The target is the Phage-Barnase-EndoU-ColicinE5/D-RelE like nuclease 3 domain-containing protein from Clostridiaceae.

Target sequence: MKGYIRVGKIHSKVARLAGFNANGDVFASPGVYKHIRKRHFKQLGQNAIDNMTAIMKSILSSPDFIGHDPEKGATSIELVKKAGPFILLALEVDTENNYIYVASLYPLTEGKICSRLHSGRLIPLTSISEFKHLEKKIL

Starting minibinder: SLEERIAQLRRKRAKYRRRIISVHRQLREAPNGPERRRRFLEAMLILAMHLYLTVSRELKEAEAEAQ

In silico complex, binder last:
Amino acid sequence: MKGYIRVGKIHSKVARLAGFNANGDVFASPGVYKHIRKRHFKQLGQNAIDNMTAIMKSILSSPDFIGHDPEKGATSIELVKKAGPFILLALEVDTENNYIYVASLYPLTEGKICSRLHSGRLIPLTSISEFKHLEKKIL
Amino acid sequence: SLEERIAQLRRKRAKYRRRIISVHRQLREAPNGPERRRRFLEAMLILAMHLYLTVSRELKEAEAEAQ
Repeated sequence: MKGYIRVGKIHSKVARLAGFNANGDVFASPGVYKHIRKRHFKQLGQNAIDNMTAIMKSILSSPDFIGHDPEKGATSIELVKKAGPFILLALEVDTENNYIYVASLYPLTEGKICSRLHSGRLIPLTSISEFKHLEKKIL
Repeated sequence: SLEERIAQLRRKRAKYRRRIISVHRQLREAPNGPERRRRFLEAMLILAMHLYLTVSRELKEAEAEAQ
């Protein structure tokens, strides 16, 4: 696809956990960068706007939480990572052309994360066992 | 100031430490509780651990800067 940047991959295990009906490579169009800058610059700030591709790649490689937009269902997957603020990468599948694309990138507040964990919209990808050292230190 | 930043980070770290302890206790005290609540408490514990580690890293960096 001309002008599109491959920013990562959704593996089948992650797709199944999120109820996402696709897996494979993820692409960012030139247009989505303009969209994110226009809609989310105030929330993201200049540093994040200057580094959007790196942030997308980082979230795709090691997300902390996953879910989907309930209004879009299985054609949506959301990935969240704590990297300073919590940042959400929204992905969708284009069923006509059979590819996964970046729909948006924006931060979430801690309160929004808690609310979505409460409703089940987000679930953690890490388990408590991955914090075993911290658990022993504190508990 | 840097000293004010350090003090703020220490208060946040203590807050997240207490939250980890509190949520862990709630999980332990209700082992046969509703599955939906248990999943939420586990997710909240994971969140609190992420926040504690993030603040701890920021605090270590700020303390090193102050020497």

Nothing here is measured in the lab: all structures and binding effects are computed predictions.

## Mutant 1

Q: What do I21→E, F40→L, E42→S and L47→Y do to the starting binder?

A: Computed binding drops sharply. On binder helix 2, L47 sits among the target's hydrophobic F65, F86, I113 and L117. Tyrosine keeps these and adds target E110 and C114, but its bulk may crowd the site. L40 loses target L117 and S42 loses I128, while E21, on helix 1, puts a charge against greasy target I138 and L139. The starting design remains the current lead.

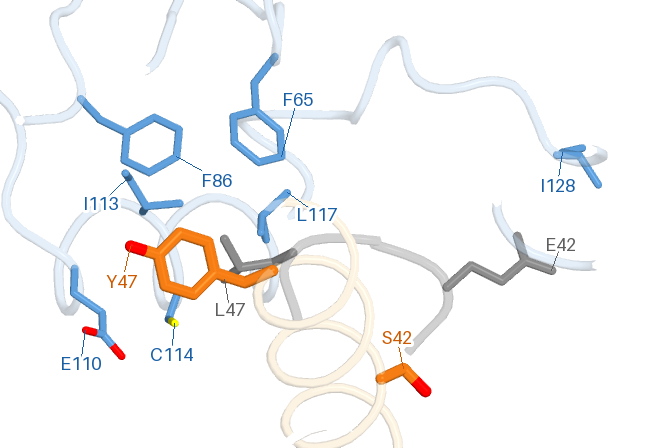
Binder changes L47→Y and E42→S near target F65, F86, I113, L117 and I128, with old side chains gray, new ones orange and target residues blue. Only one of the repeated predictions is pictured each time, with dashes for its possible hydrogen bonds; the text goes by what most predictions agree on, which may be fewer bonds.

## Mutant 2

Q: How does the binder respond to F40→L with M49→I?

A: Computed binding goes down. L40 again holds target H118 but not L117. On helix 2, M49 lies along target F131, L134 and E135, whereas isoleucine trades the last two for I138. A branched side chain may follow this surface less well than flexible methionine.

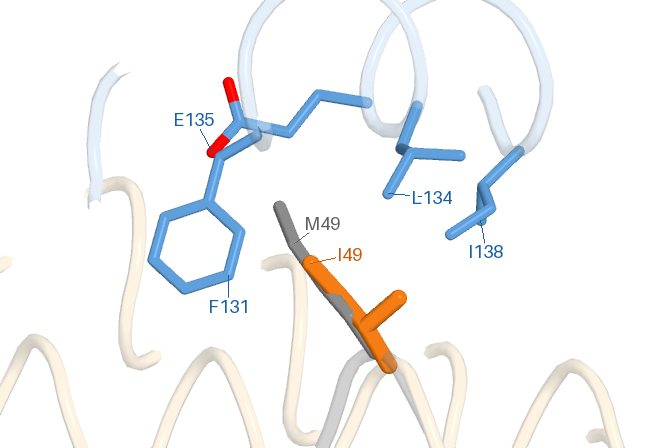
Binder change M49→I with target F131, L134, E135 and I138.

## Mutant 3

Q: What about F40→H, L47→F and Y52→L, all on helix 2?

A: The result is a steep fall in computed binding. No reliable bound arrangement emerges, so new contacts cannot explain it. The changes put a ring in L47's hydrophobic site, make position 40 more polar, and remove the tyrosine covering target L134 and I138.

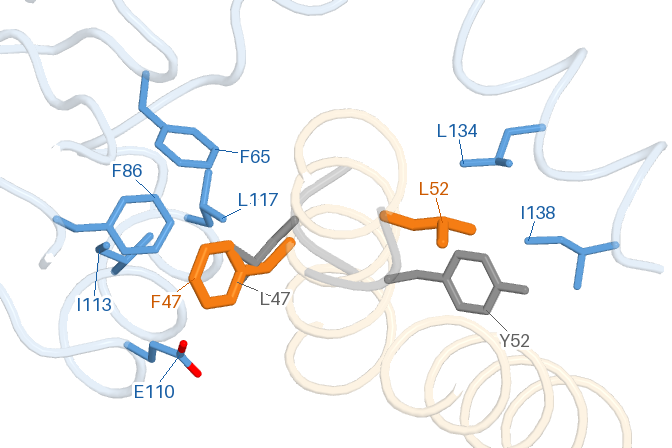
Binder changes L47→F and Y52→L with target F65, F86, I113, L117, L134 and I138.

## Mutant 4

Q: Where do R36→N, F40→I and A43→Q take the design?

A: Computed binding goes far down. Binder R36 only grazes target H118 and S119, and F40 rests on L117 and H118; neither replacement keeps a lasting contact. Q43 reaches target C114, L117 and H118 but gives up alanine's contact with P124. A longer, polar side chain may fit poorly where helix 2 comes so close to the target.

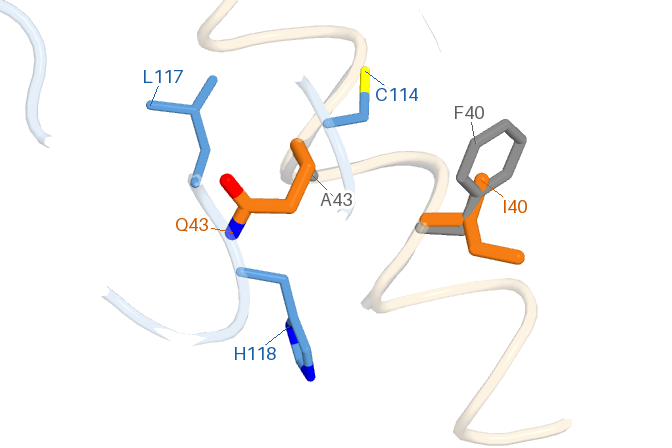
Binder changes A43→Q and F40→I near target C114, L117 and H118, with the old binder overlaid on the new pose.

## Mutant 5

Q: What happens with I21→F, M44→Y and L47→I?

A: Computed binding goes up, and this mutant becomes the current lead. Binder M44 touches only target C114, while the broader tyrosine also covers E110. F21 keeps target I138 and L139, and I47 keeps I113 and L117 but lets go of F65 and F86. Nearby, binder R39 gains a hydrogen bond to target H118 as F40 shifts to C114. Y44 is a plausible contributor, though its effect is not isolated.

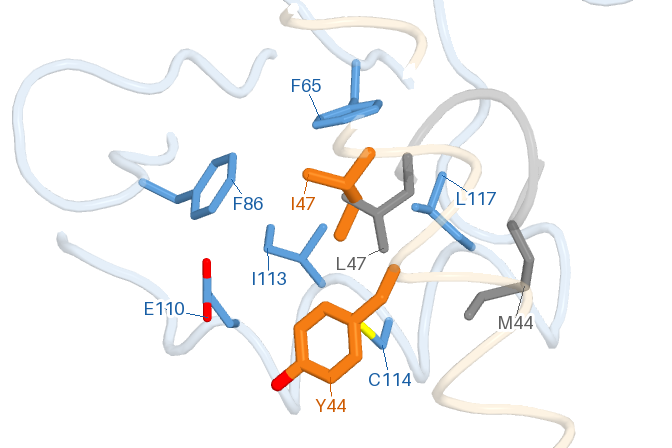
Binder changes L47→I and M44→Y with target F65, F86, E110, I113, C114 and L117.

## Mutant 6

Q: Do H50→F and S56→A make a difference?

A: Computed binding holds about level, so the current lead stays. On helix 2, H50 hydrogen-bonds to target D64 and T126 and lies against F65 and F131. Phenylalanine gives up those bonds but extends to target K82 and F86, and binder R39 loses its bond to target H118. Added hydrophobic contact may roughly offset the lost polar interactions. Position 56 stays clear of the target.

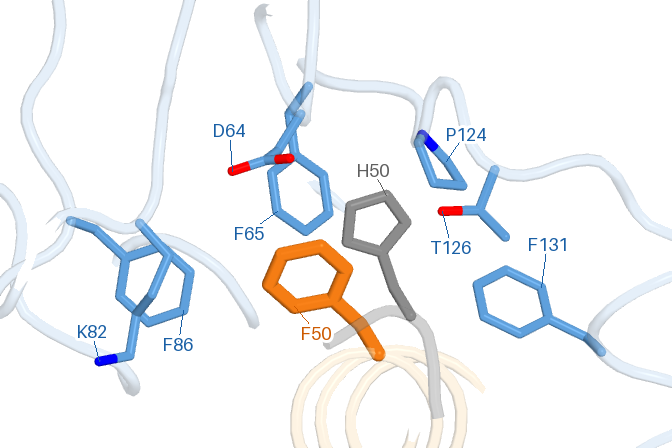
Binder change H50→F with target D64, F65, K82, F86, T126 and F131.

## Mutant 7

Q: How does helix 2 take A43→M, I47→W, M49→V and H50→I?

A: Computed binding plunges, and the complex cannot be modelled with confidence. Methionine and tryptophan add bulk facing target C114, I113 and L117, while I50 cannot make histidine's hydrogen bonds and V49 has less reach. Crowding is plausible, but no contacts confirm it.

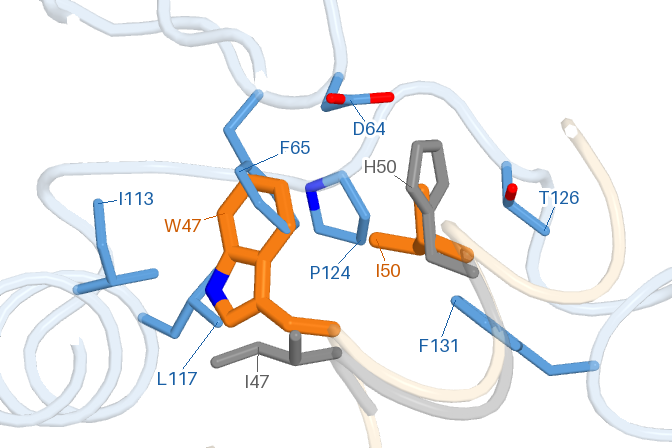
Binder changes I47→W and H50→I, overlaid on the earlier design's pose, with target D64, F65, I113, L117 and F131.

## Mutant 8

Q: What comes of F21→I, Y44→A, M49→Y and H50→M?

A: Computed binding falls a long way. Binder A44 loses target E110 and scarcely reaches C114. M50 forfeits the hydrogen bonds and target F131 without gaining K82 or F86. Y49 keeps methionine's partners, and I21 holds target I138 but not L139. Removing the rings at 44 and 50 may leave the central interface underfilled.

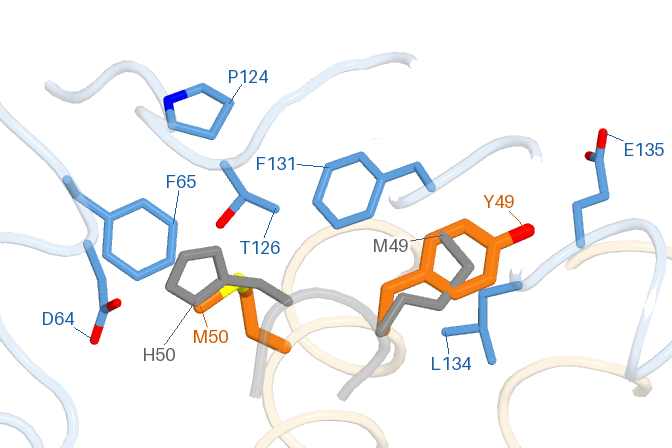
Binder changes H50→M and M49→Y with target D64, F65, T126, F131, L134 and E135.

## Mutant 9

Q: And K12→E, H24→E, Y44→R and H50→W?

A: Computed binding is much lower, with no trustworthy pose to explain why. On helix 1, K12 has no regular target partner, but H24 leans on target L139, a poor match for glutamate. R44 replaces the ring over target C114 with a charged chain, and W50 needs more room than histidine.

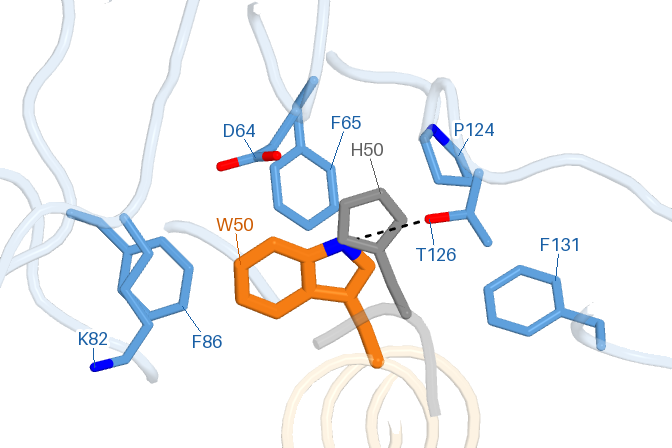
Binder change H50→W with target D64, F65, K82, F86 and F131.

## Mutant 10

Q: What is the effect of F21→G, F40→R and H50→W?

A: There is a large drop in computed binding. Glycine removes binder contact with target I138 and L139 at position 21 and tends to loosen helices. R40 only brushes target C114 and H118, and the bond from binder R39 to H118 disappears. W50 reaches the same target residues as F50 in mutant 6, but without H50's hydrogen bonds.

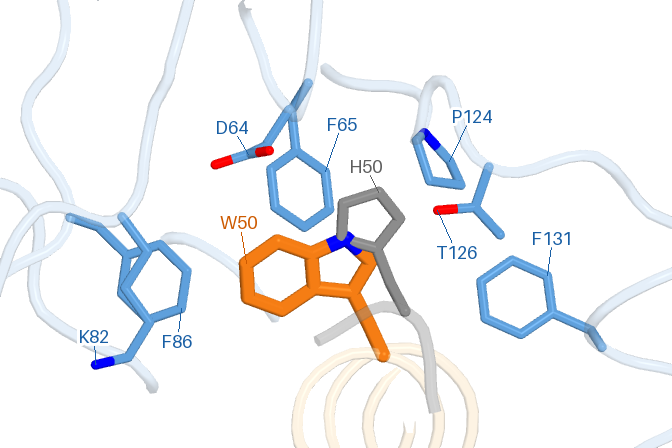
Binder change H50→W beside target D64, F65, K82, F86 and F131.

## Mutant 11

Q: How do Y16→H and Y44→W fare?

A: Computed binding declines. On helix 1, Y16 just skims target K82, and histidine makes no stable contact. W44 retains target E110 and C114 and adds G111. The contacts offer no clear explanation, but they show that a bigger footprint need not improve the prediction.

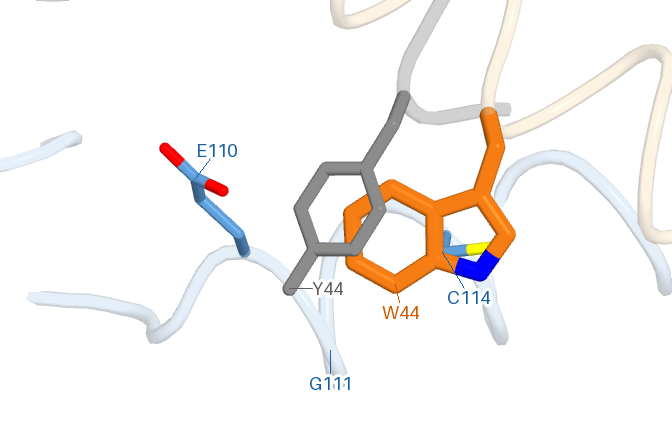
Binder change Y44→W with target E110, G111 and C114.

## Mutant 12

Q: What do F40→R and H50→W do with F21 left in place?

A: Computed binding goes down steeply, so mutant 10's glycine is not needed for a large loss. W50 now hydrogen-bonds to target T126, yet R40 still makes only glancing contact, and binder I47 loses target L117. An oversized ring at 50 or a charge at 40 could be responsible; these mutants cannot separate them.

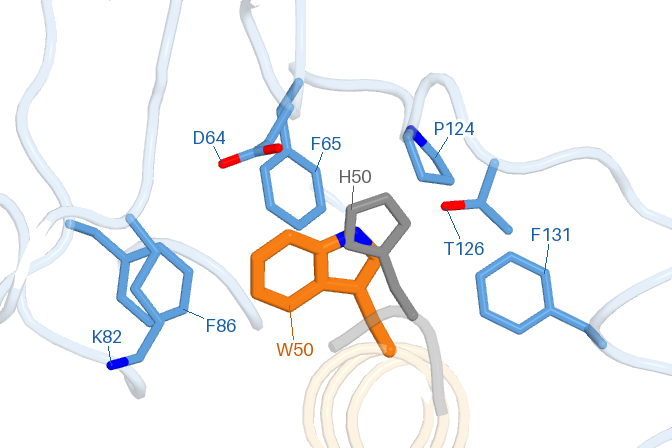
Binder change H50→W with target D64, F65, K82, F86, T126 and F131.

## Mutant 13

Q: What follows from H24→L, F40→I and L51→N?

A: Computed binding sinks far below the current lead's, and the binder's placement becomes uncertain. On helix 2, L51 rests against target K82, whose hydrocarbon stem probably suits leucine better than asparagine. The mutant also removes the rings beside target L139 and C114, so the cause is unresolved.

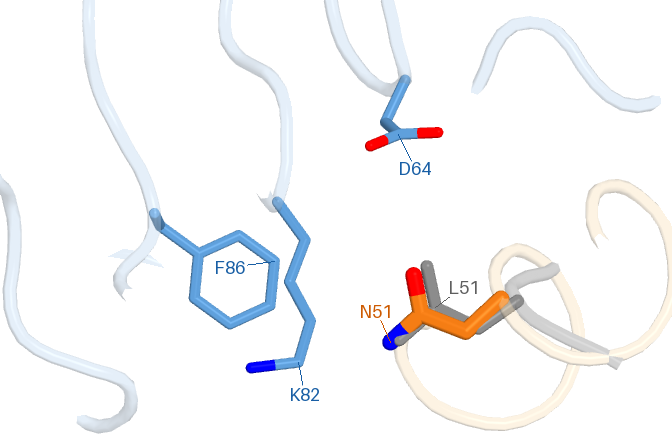
Binder change L51→N, overlaid on the earlier design's pose, with target D64, K82 and F86.

## Mutant 14

Q: How about I20→M, R39→E, L51→I and Y52→M?

A: Computed binding takes a heavy fall, without a dependable model of the complex. The changes replace the arginine bonded to target H118, the leucine against K82 and both I20 and Y52 at target I138. Most preserve hydrophobic character, so shape may matter, though the charge reversal at 39 is also a suspect.

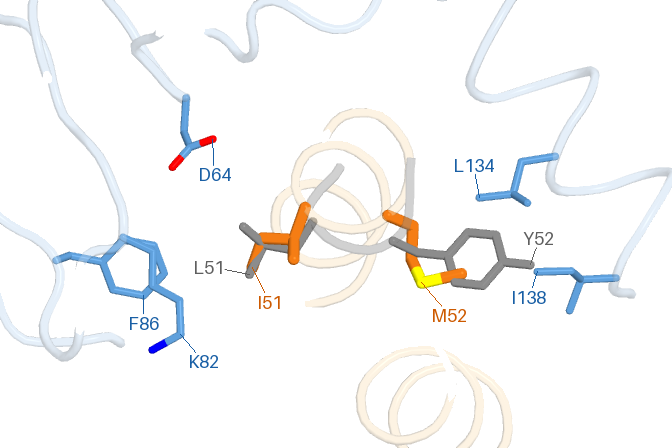
Binder changes L51→I and Y52→M, overlaid on the earlier design's pose, with target K82, F86, L134 and I138.

## Mutant 15

Q: What does pairing I47→L with H50→F do?

A: Computed binding rises, making this the current lead. Binder L47 gives up target L117 but reaches F86, E110 and C114 alongside I113. F50 again spans target D64, F65, K82, F86 and F131, and binder L51 joins in at F86, although R39 loses its hydrogen bond. Since F50 brings no gain alongside I47 and A56 in mutant 6, leucine may be its better neighbor, completing a hydrophobic cluster around target F86.

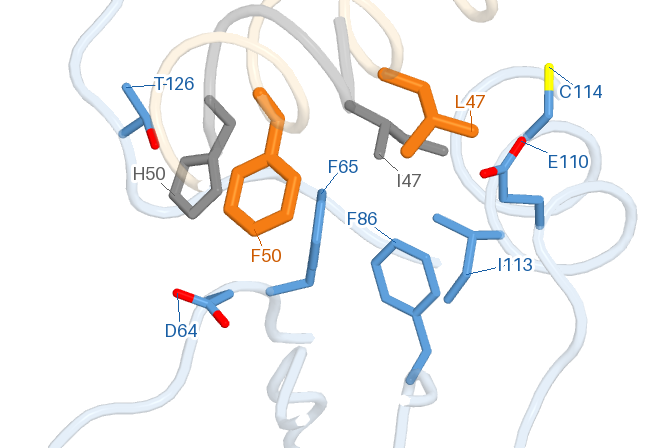
Binder changes H50→F and I47→L with target D64, F65, F86, E110, I113 and C114.

## Mutant 16

Q: What happens with R39→H, M49→F and F50→K?

A: Computed binding goes down. Binder K50 forms a salt bridge with target D64 but abandons F65, K82 and F86. F49 adds target I128, H39 loses arginine's faint touch on H118, and helix 1 gains hydrogen bonds to target E110, E135 and the I138 backbone. These gains apparently cannot make up for the lost aromatic contact.

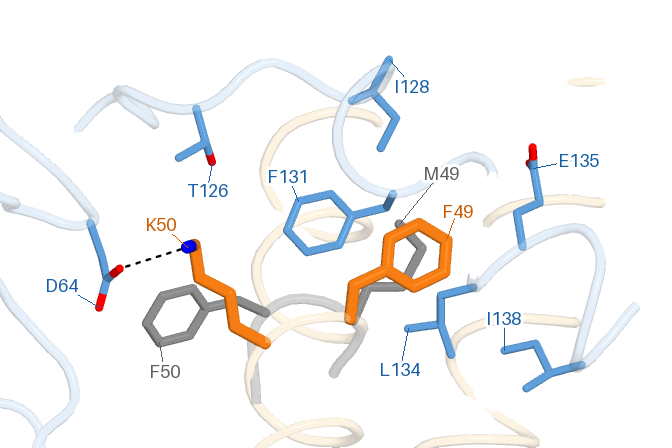
Binder changes F50→K and M49→F with target D64, I128, F131, L134 and E135.

## Mutant 17

Q: How do F21→I, G33→A, F40→Y and A48→N play out?

A: Computed binding goes up, and the changes are kept. Binder Y40 preserves a ring against target C114 and H118, while I21 holds I138 but releases L139. Neither A33, in the loop, nor N48, on helix 2, engages the target consistently. New hydrogen bonds link binder H24 to target E135 and, through backbone, binder R36 to target H118. A subtle repositioning may explain the gain, but no single change can take credit.

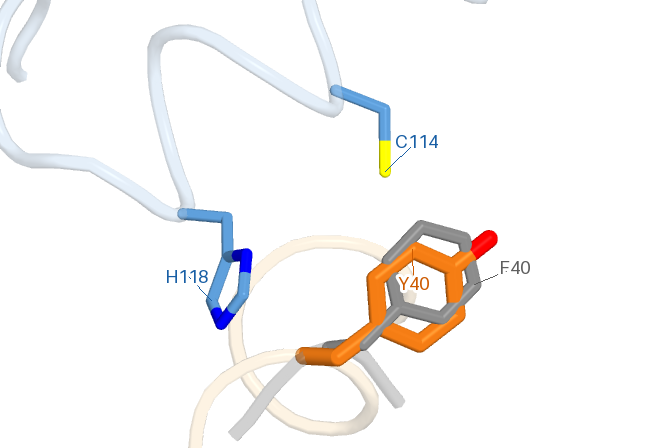
Binder change F40→Y with target C114 and H118.

## What this target wants

Mutant 17 is the best design overall, with a confidently modelled interface and computed binding far above the start's. It carries G33→A, F40→Y, M44→Y, A48→N and H50→F, with I21 and L47 back to their original identities.

Final sequence: SLEERIAQLRRKRAKYRRRIISVHRQLREAPNAPERRRRYLEAYLILNMFLYLTVSRELKEAEAEAQ

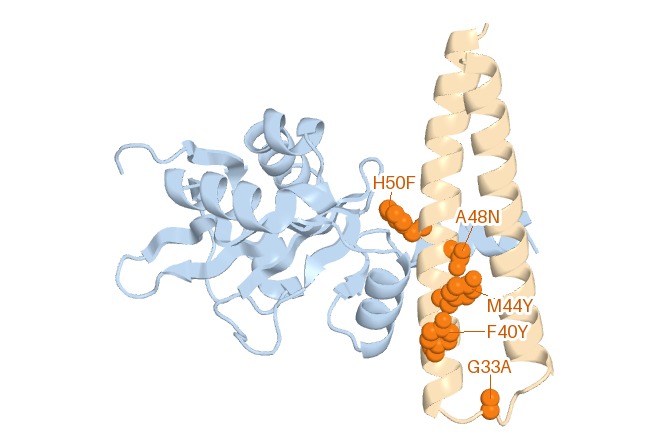
The final complex, with the target pale blue, the binder pale orange and side chains that differ from the start as orange spheres.

The predictions favor a closely fitted hydrophobic face on binder helix 2. At its center are leucine at 47, against target F86 and I113, and phenylalanine at 50, against F65, F86 and F131, flanked by I46 and L51. Tyrosines at 40 and 44 cover target C114, with Y40 also reaching H118, and a small alanine at 43 sits by L117. Binder M49, Y52 and L53 extend the hydrophobic face over target F131, L134 and I138.

On helix 1, the predictions favor hydrophobic residues at 20 and 21 against target I138. Polar contacts lie at the edges, from binder R19 to target E110 and binder H24 to target E135.

They disfavor designs with aromatics at 47, tryptophan or lysine at 50, anything but phenylalanine or tyrosine tried at 40, larger residues at 43, or alanine, arginine or tryptophan at 44. Because these changes all come in combinations, they are patterns to be wary of rather than isolated effects.